# Designing a nanobody against an AbiTii domain-containing protein

The target, an AbiTii domain-containing protein from Eubacteriales: MISSKSEYEDFVVKLLNSIISGEKLTPDLFPKYSEKDFLEVLSQCVTDGLVIGYSMSRVASGDPVGQRTGEPYVTIKGLSYIDSISQAKALDIAKAAESQSIIATLRANIATIASFTAILVSVLANLDRIVHNVQRVLSYLNTP

The starting nanobody, numbered sequentially like the target: EVQLVESGGGLVQAGGSLRLSCVASGIKSDGSLTAWYRQPPGNERDWVATIQNGGEYYADSVKGRFTVSRDNAKNTLYLQMNSLEPEDTATYYCWDREDLIWGQGTLVTVSS

Structure prediction before any mutation:
């Protein structure tokens, strides 16, 4: 059962690529889906003008049936569909990479601030010792 | 080229029997022929019977009267039709899921 837009889009892309590669288009290419699901997607692809070479209709129950009418091929519209899905997936990947880069930059900046803070605390913690040493040197200089 | 040829149809009196055959030409995988459909005059094509994955399935209107079987060695699908009724009058088609094709059909006419 096709349960999401992404699942449907993957089905369509695989179906179109099978036709492009010359692979025989059969329900067996989609083993986790029913023959009805396969024929529904094929019917929609034909209706949307993505594929030529099939005549699709429905039986009395409403279930889809189809007949190959010639050598199937993917239209320019079908090729554009494949490209649009590829572009959408590439954009999602780029957005995820950008988000990880932003997080990495924030972590680096926080680490830098933490380092400067630690150095400052260390200097302040040693001021007493620095003052003590200056006073000791001054006392040597005032002794006859 | 793959072709399907249905045969065995004809004119029969109500209560009679017919056996339909569907032979696939060409090289086919075992089990590619799976289903019978029928198209009554002036109506849409309708599912009759399926034999797939070791199971036999029938439309309610034909249960108990029709039997589907397959001989993979001969690339032949059979439909045994008993106790025929005038409502069974239709052109009967076999279905090939591997090539997504139908035959030309065989006409069955059941007279009262």
């Amino acid at each position: 059962m096709i349960s999401s837009k992404s699942e449907y889009e993957d089905f369509v892309v695989k179906l179109l690529n099978s036709i492009i590669s010359g692979e025989k288009l059969t329900p067996d290419l989609f083993p986790k889906y029913s023959e009805k699901d396969f024929l529904e997607v094929l019917s929609q692809c034909v209706t949307d003008g993505l594929v030529i070479g099939y005549s699709m209709s429905r039986v009395a129950s409403g279930d889809p049936v189809g007949q190959r009418t010639g050598e199937p091929y993917v239209t320019i519209k079908g090729l554009s569909y494949i490209d649009s899905i590829s572009q959408a997936k590439a954009l999602d990947i780029a957005k995820a990479a950008e988000s990880q880069s932003i997080i990495a930059t924030l972590r680096a900046n926080i680490a830098t601030i933490a380092s400067f803070t630690a150095i400052l605390v260390s200097v302040l913690a040693n001021l007493d010792r620095i003052v003590h040493n200056v006073q000791r040197v001054l006392s040597y200089l005032n002794t006859p | 080229e793959v072709q399907l040829v249905e045969s065995g149809g004809g004119l029969v009196q109500a209560g009679g029997s017919l056996r339909l055959s569907c032979v696939a030409s060409g090289i086919k995988s075992d089990g590619s022929l799976t289903a019978w459909y029928r198209q009554p005059p002036g109506n849409e094509r309708d599912w009759v019977a399926t034999i797939q994955n070791g199971g036999e399935y029938y439309a309610d209107s034909v249960k108990g009267r029709f039997t589907v079987s397959r001989d993979n060695a001969k690339n032949t699908l059979y439909l045994q039709m008993n106790s025929l009724e005038p409502e069974d009058t239709a052109t009967y088609y076999c279905w090939d899921r591997e090539d997504l094709i139908w035959g030309q059909g065989t006409l069955v006419t059941v007279s009262s």

All structures and binding outcomes here are computed predictions, not laboratory measurements.

## Asparagine in place of Asp99

How does this edit in the binder's CDR3 loop alter the interaction? The predicted interaction is diminished. The edit removes a negative charge, but neither version settles into a reliable position on the target, so contacts cannot explain the decline. The starting design stays.

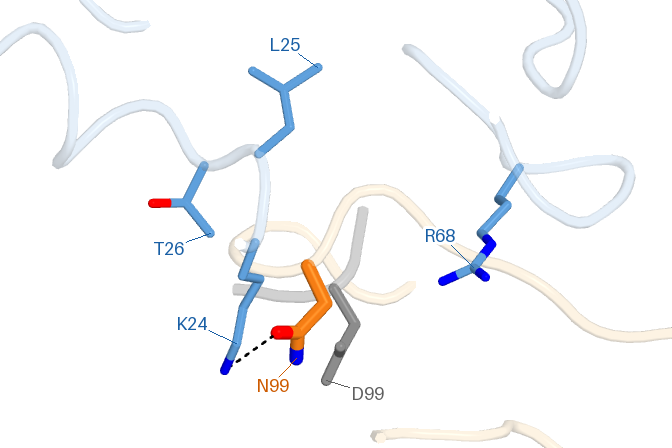
Asparagine (orange, new) in place of Asp99 (gray, old), with target Lys24, Leu25, Thr26 and Arg68 (blue). The close-ups each come from a single predicted structure, whose polar contacts are dashed; the text goes by what most predictions agree on, which may be fewer bonds.

## Aspartate in place of Gln52, phenylalanine in place of Trp95, tyrosine in place of Arg97

What do one CDR2 edit and two CDR3 edits do to binding strength? Predicted strength decreases. The binder's placement is still uncertain, leaving no dependable contacts to compare, and none of the edits is kept.

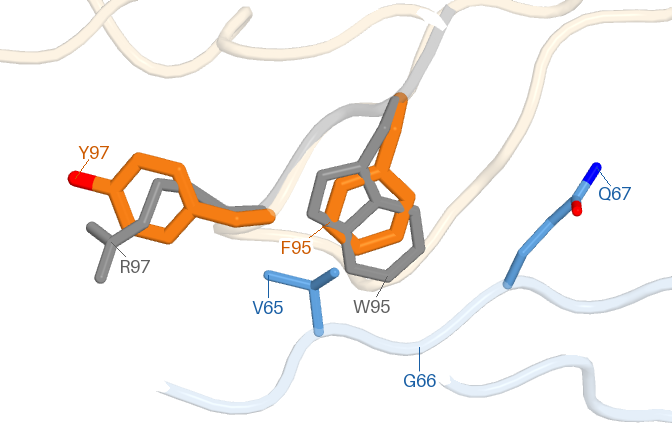
Tyrosine in place of Arg97 and phenylalanine in place of Trp95, with the old binder overlaid, near target Val65, Gly66 and Gln67.

## Asparagine in place of Gly31, leucine in place of Arg97, tyrosine in place of Glu98

How is binding affected by these CDR1 and CDR3 edits? Very positively, in the prediction, and all three carry forward.

The binder now adopts a well-defined position. Its Leu97 nestles against target Pro27, Glu35, Phe38 and Leu39, a largely nonpolar patch that plausibly suits leucine better than arginine. Its Tyr98 lies along target Thr26, Pro27 and Asp28, and both Tyr98 and Asn31 hydrogen-bond to that aspartate, which the old glutamate might have repelled. The credit belongs to the edits as a group.

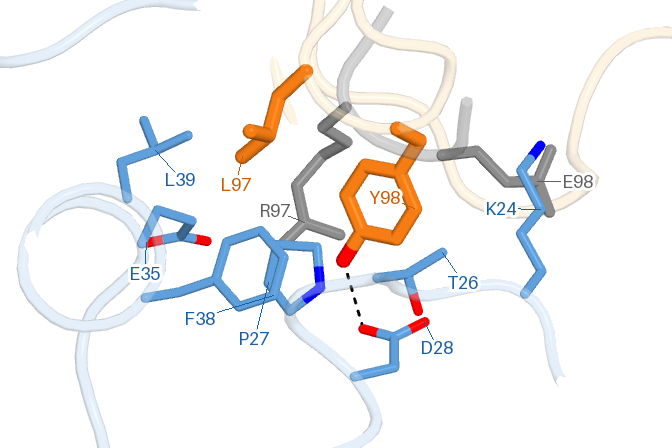
Leucine in place of Arg97 and tyrosine in place of Glu98, with target residues including Pro27, Asp28, Phe38 and Leu39.

## Lysine in place of Gln52, lysine in place of Tyr57, phenylalanine in place of Leu100

What happens to predicted affinity with two CDR2 lysines and a new CDR3 ring? It rises, making this candidate the best design so far.

Binder Gln52 only grazed target Glu35, whereas Lys52 forms a salt bridge with it. Position 57 makes no lasting contact either way. Phe100 keeps leucine's contacts with target Tyr54, Gly66 and Gln67 and its backbone hydrogen bond to Arg68, while also reaching Phe38, Leu39 and Leu42. Binder Trp95 and Trp102 gain contacts with target Gly66. Charge pairing and fuller packing may both contribute.

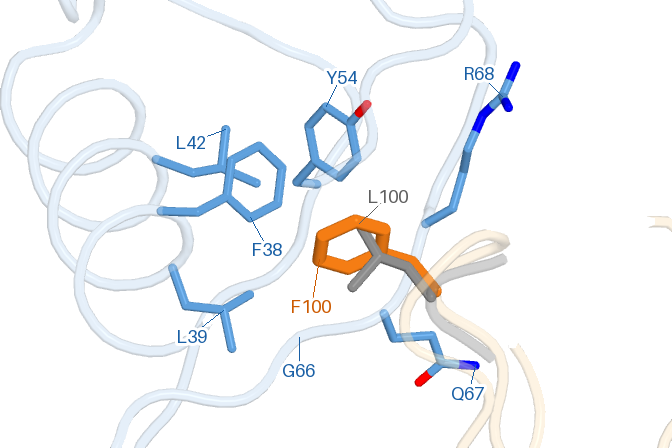
Phenylalanine in place of Leu100, with target Phe38, Leu39, Leu42, Tyr54 and Gly66 to Arg68.

## Phenylalanine in place of Leu97, glycine in place of Tyr98, glutamate in place of Asp99

What is the binding outcome of these neighbouring CDR3 edits? Predicted binding is severely impaired, and the candidate is dropped.

Binder Phe97 adds a contact with target Phe38, and Glu99 pairs with target Arg68 as well as Lys24. Glycine, however, has no side chain to replace Tyr98's packing and hydrogen bond, and binder Trp95 loses touch with target Val65. The missing tyrosine is a likely contributor, though it is not isolated here.

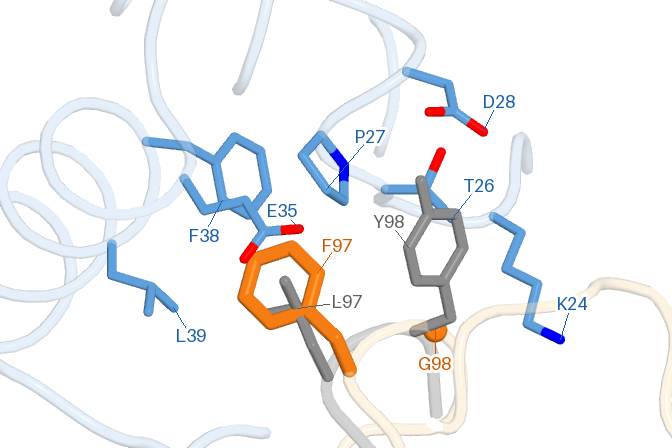
Phenylalanine in place of Leu97 and glycine in place of Tyr98, with target residues including Thr26, Pro27, Asp28 and Phe38.

## Threonine in place of Lys52, tyrosine in place of Leu97, phenylalanine in place of Tyr98

How does this combination alter the interaction? The modelled interaction is greatly diminished, so the best design so far stands.

Binder Thr52 cannot keep the salt bridge to target Glu35. Tyr97 hydrogen-bonds to that glutamate but gives up leucine's contact with target Leu39. Phe98 packs as tyrosine did, yet lacks the hydroxyl to bond with target Asp28. Any of these losses could matter.

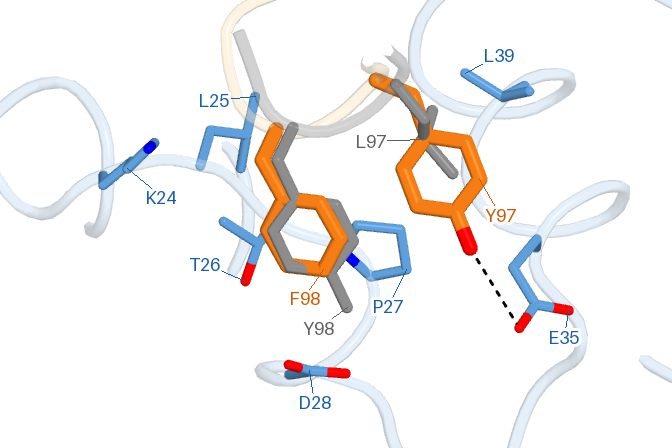
Phenylalanine in place of Tyr98 and tyrosine in place of Leu97, with target residues including Pro27, Asp28, Glu35 and Leu39.

## Arginine in place of Tyr98

What impact does a positive charge here have on binding strength? Computed strength decreases, and tyrosine stays. Arginine forms a salt bridge with target Asp28 but loses the ring's packing along Thr26, Pro27 and Asp28. Pairing charges apparently does not repay that loss.

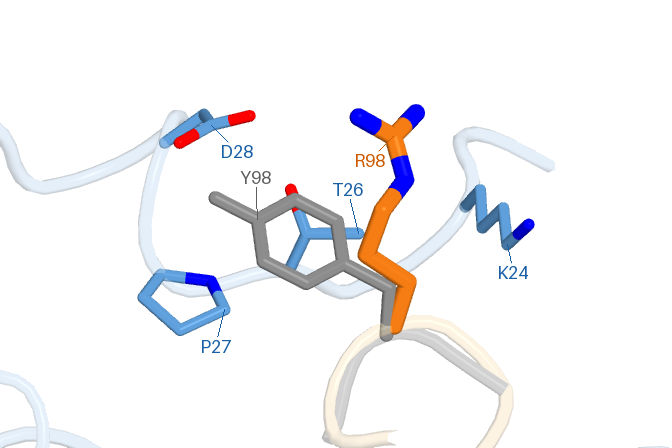
Arginine in place of Tyr98, with target Lys24, Thr26, Pro27 and Asp28.

## Aspartate in place of Leu97, histidine in place of Tyr98, valine in place of Phe100

How is binding affected by this CDR3 trio? Very negatively, by prediction, and it is set aside. The binder no longer has a reliable placement. Aspartate brings a charge to a mostly nonpolar patch beside target Glu35, while the other edits shrink two packing side chains. These are plausible causes, but they cannot be separated.

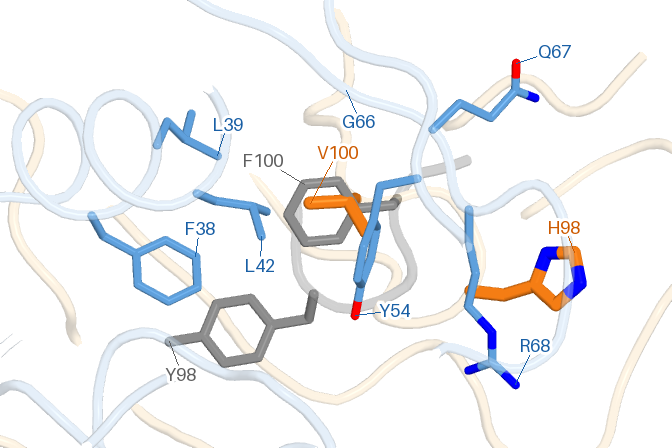
Valine in place of Phe100 and histidine in place of Tyr98, with target residues including Phe38, Leu42, Tyr54 and Arg68.

## Histidine in place of Trp95, aspartate in place of Leu97, asparagine in place of Phe100

How does predicted affinity respond to three more polar side chains? It falls steeply, and none is kept. In the best design so far, Trp95 rests against target Leu39, Val65 and Gly66 and hydrogen-bonds to the Gly66 backbone. With Trp95, Leu97 and Phe100 all replaced, the placement becomes uncertain, which suggests that this surface needs nonpolar partners.

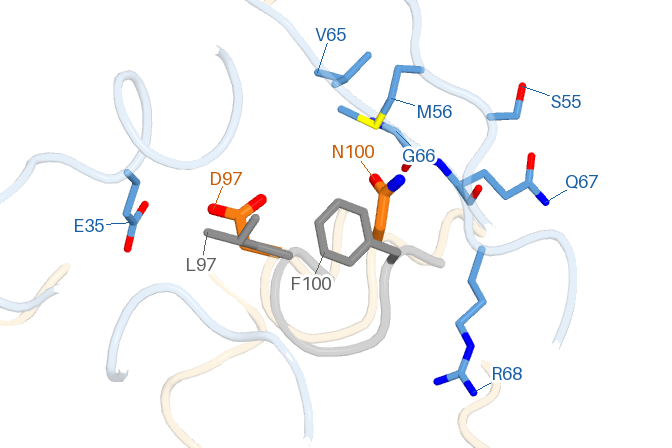
Asparagine in place of Phe100 and aspartate in place of Leu97, overlaid on the earlier pose, with target residues including Glu35 and Val65 to Arg68.

## Arginine in place of Trp95, methionine in place of Leu97, glutamine in place of Phe100

What binding outcome follows from long, flexible side chains at the same positions? Predicted binding is heavily impaired, and the candidate is discarded. Again no dependable pose emerges. Methionine keeps position 97 nonpolar, but that seems insufficient when both aromatic rings around target Leu39 give way to polar groups.

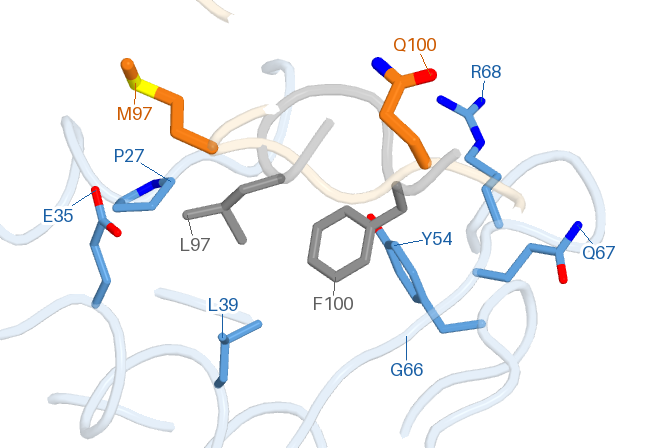
Glutamine in place of Phe100 and methionine in place of Leu97, overlaid on the earlier pose, with target residues including Pro27, Leu39 and Tyr54.

## Glutamine in place of Tyr98

How does a neutral amide here alter the interaction? The predicted interaction is diminished, so tyrosine remains. Glutamine touches only target Thr26, losing Pro27 and the hydrogen bond to Asp28. As with arginine, a flexible polar chain seems a poor substitute for the ring.

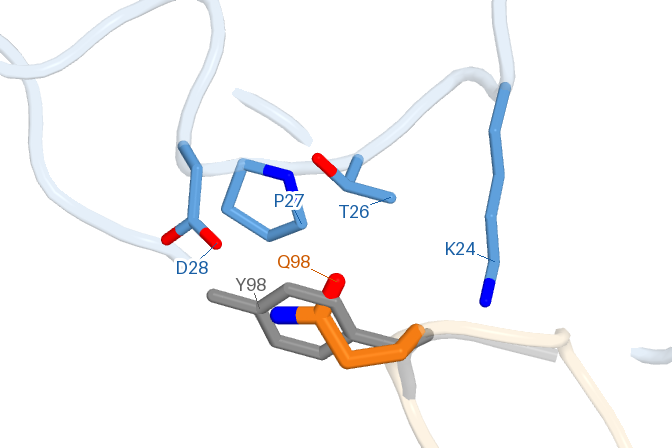
Glutamine in place of Tyr98, with target Lys24, Thr26, Pro27 and Asp28.

## Valine in place of Thr34, asparagine in place of Asp99, leucine in place of Phe100

What do these CDR1 and CDR3 edits do to binding strength? Predicted strength is essentially unaffected, and the best design so far is retained.

Binder position 34 has no stable contact before or after. Asn99 trades the salt bridge to target Lys24 for a hydrogen bond. Leu100 loses target Phe38, Leu39 and Leu42 but keeps Tyr54, Gly66, Gln67 and the backbone bond to Arg68. Binder Trp95 and Trp102 also lose contacts with target Gly66. The contacts do not explain why this costs so little, but Phe100 appears replaceable in this combination.

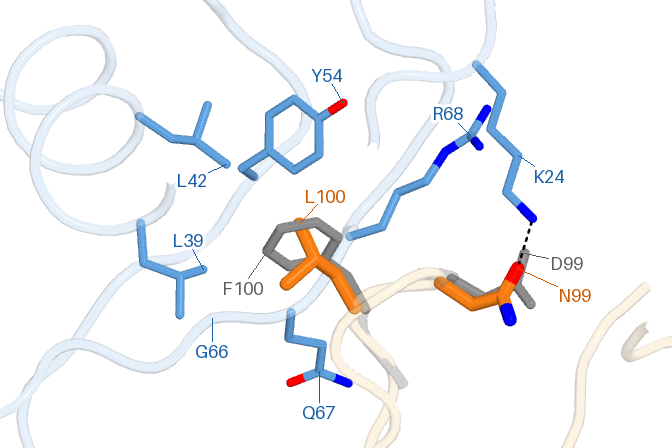
Leucine in place of Phe100 and asparagine in place of Asp99, with target residues including Lys24, Leu42, Tyr54 and Arg68.

## Threonine in place of Lys28, leucine in place of Ser29, alanine in place of Leu97

How is binding affected by two CDR1 edits and a shorter CDR3 side chain? Hardly at all, in the prediction, so the candidate is not adopted.

Binder positions 28 and 29 make no persistent contact in either form. Ala97 loses leucine's packing and Trp95 stops packing against target Gly66, while binder Leu33 gains a contact with target Glu35. Gains and losses may be cancelling.

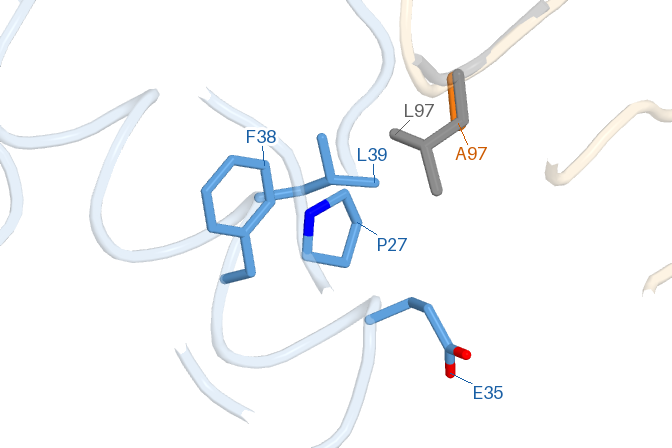
Alanine in place of Leu97, with target Pro27, Glu35, Phe38 and Leu39.

## Leucine in place of Ser29

What does this CDR1 edit alone do to predicted affinity? It rises, and this candidate becomes the best design so far.

Like serine, Leu29 has no stable contact with the target, so the effect is probably indirect, perhaps through loop shape. Binder Leu33 now meets target Glu35 and Leu97 regains Phe38, although Trp95 loses its packing against Gly66. The result suggests that the previous candidate's other two edits together offset this gain.

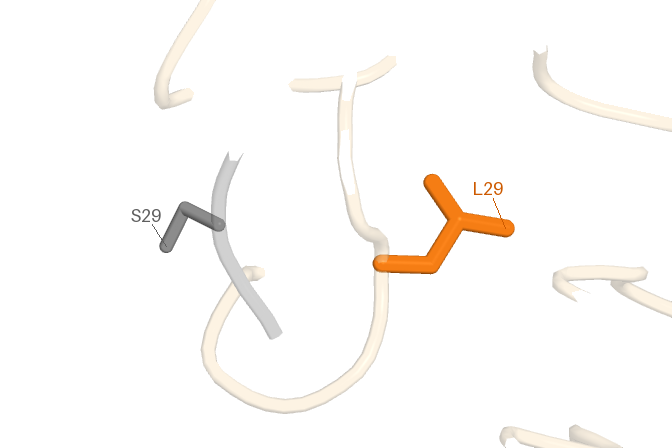
Leucine in place of Ser29, with the old binder overlaid and no target residue near enough to draw.

## Glutamate in place of Asp99

What is the binding outcome of lengthening this acidic side chain? Predicted binding is practically unchanged, and aspartate stays. Both residues form a salt bridge with target Lys24, whose flexible side chain can presumably accommodate either length.

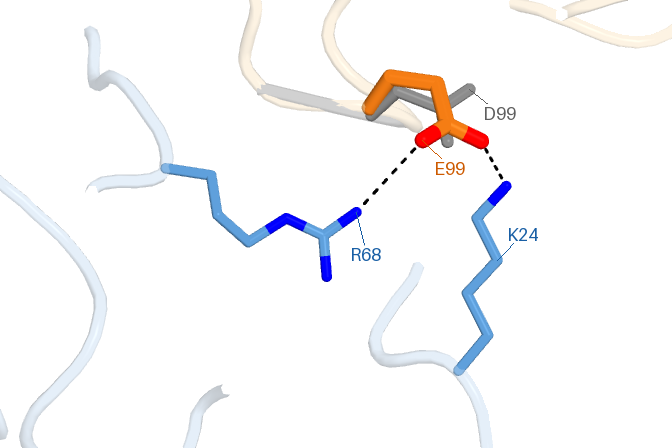
Glutamate in place of Asp99, with target Lys24 and Arg68.

## Histidine in place of Leu97

How does this ring alter the interaction? The modelled interaction is sharply diminished, and leucine is kept. Leucine fits against target Pro27, Glu35, Phe38 and Leu39, whereas histidine loses Phe38 and merely brushes the others. Binder Trp95 regains its packing against target Gly66, without making up the difference. Since alanine was tolerated in combination, the problem may be a rigid polar ring in a nonpolar site, beyond the lost packing itself.

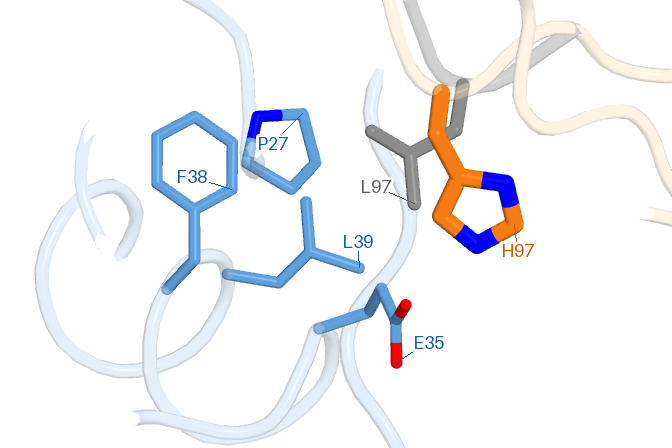
Histidine in place of Leu97, with target Pro27, Glu35, Phe38 and Leu39.

## What this target wants from a binder

The best design overall carries Leu29, Asn31, Lys52, Lys57, Leu97, Tyr98 and Phe100 as its edits. It has a confidently modelled interface and is predicted to bind far better than the start.

Its sequence: EVQLVESGGGLVQAGGSLRLSCVASGIKLDNSLTAWYRQPPGNERDWVATIKNGGEKYADSVKGRFTVSRDNAKNTLYLQMNSLEPEDTATYYCWDLYDFIWGQGTLVTVSS

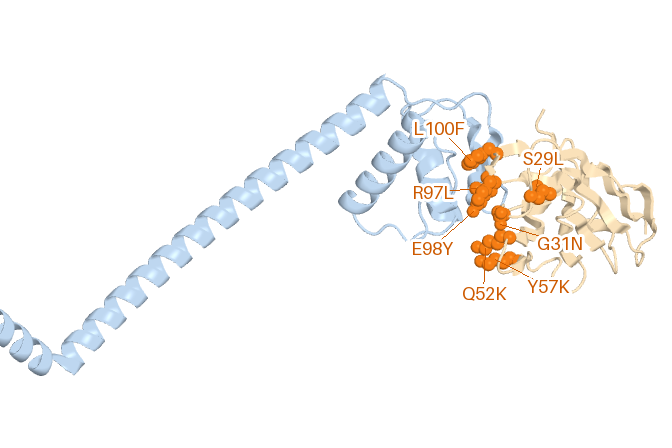
The final complex, with the target in pale blue, the binder in pale orange and side chains that differ from the start as orange spheres.

The predictions favor a largely nonpolar CDR3 at the centre of the interface. Leucine at binder position 97 suits the patch formed by target Pro27, Phe38 and Leu39. Tyrosine at 98 combines packing along target Thr26 to Asp28 with a hydrogen bond. Phenylalanine at 100, or leucine in one combination, lies against target Tyr54 and bonds through its backbone to Arg68. Trp95 and Trp102 cover target Val65 and hydrogen-bond to the Gly66 backbone.

Around that centre, the favored design pairs Lys52 with target Glu35 and either acidic residue at 99 with target Lys24, though neither salt bridge is shown to be essential. Leu29 seems to help indirectly. In the framework, binder Tyr37 touches target Val59 and Val65, and Glu44 to Asp46 meet target Ala60, but these positions go untested.

The predictions argue against histidine at 97, against arginine or glutamine at 98, and against replacing several of the large packing residues at 95, 97, 98 and 100 with small or polar ones at once.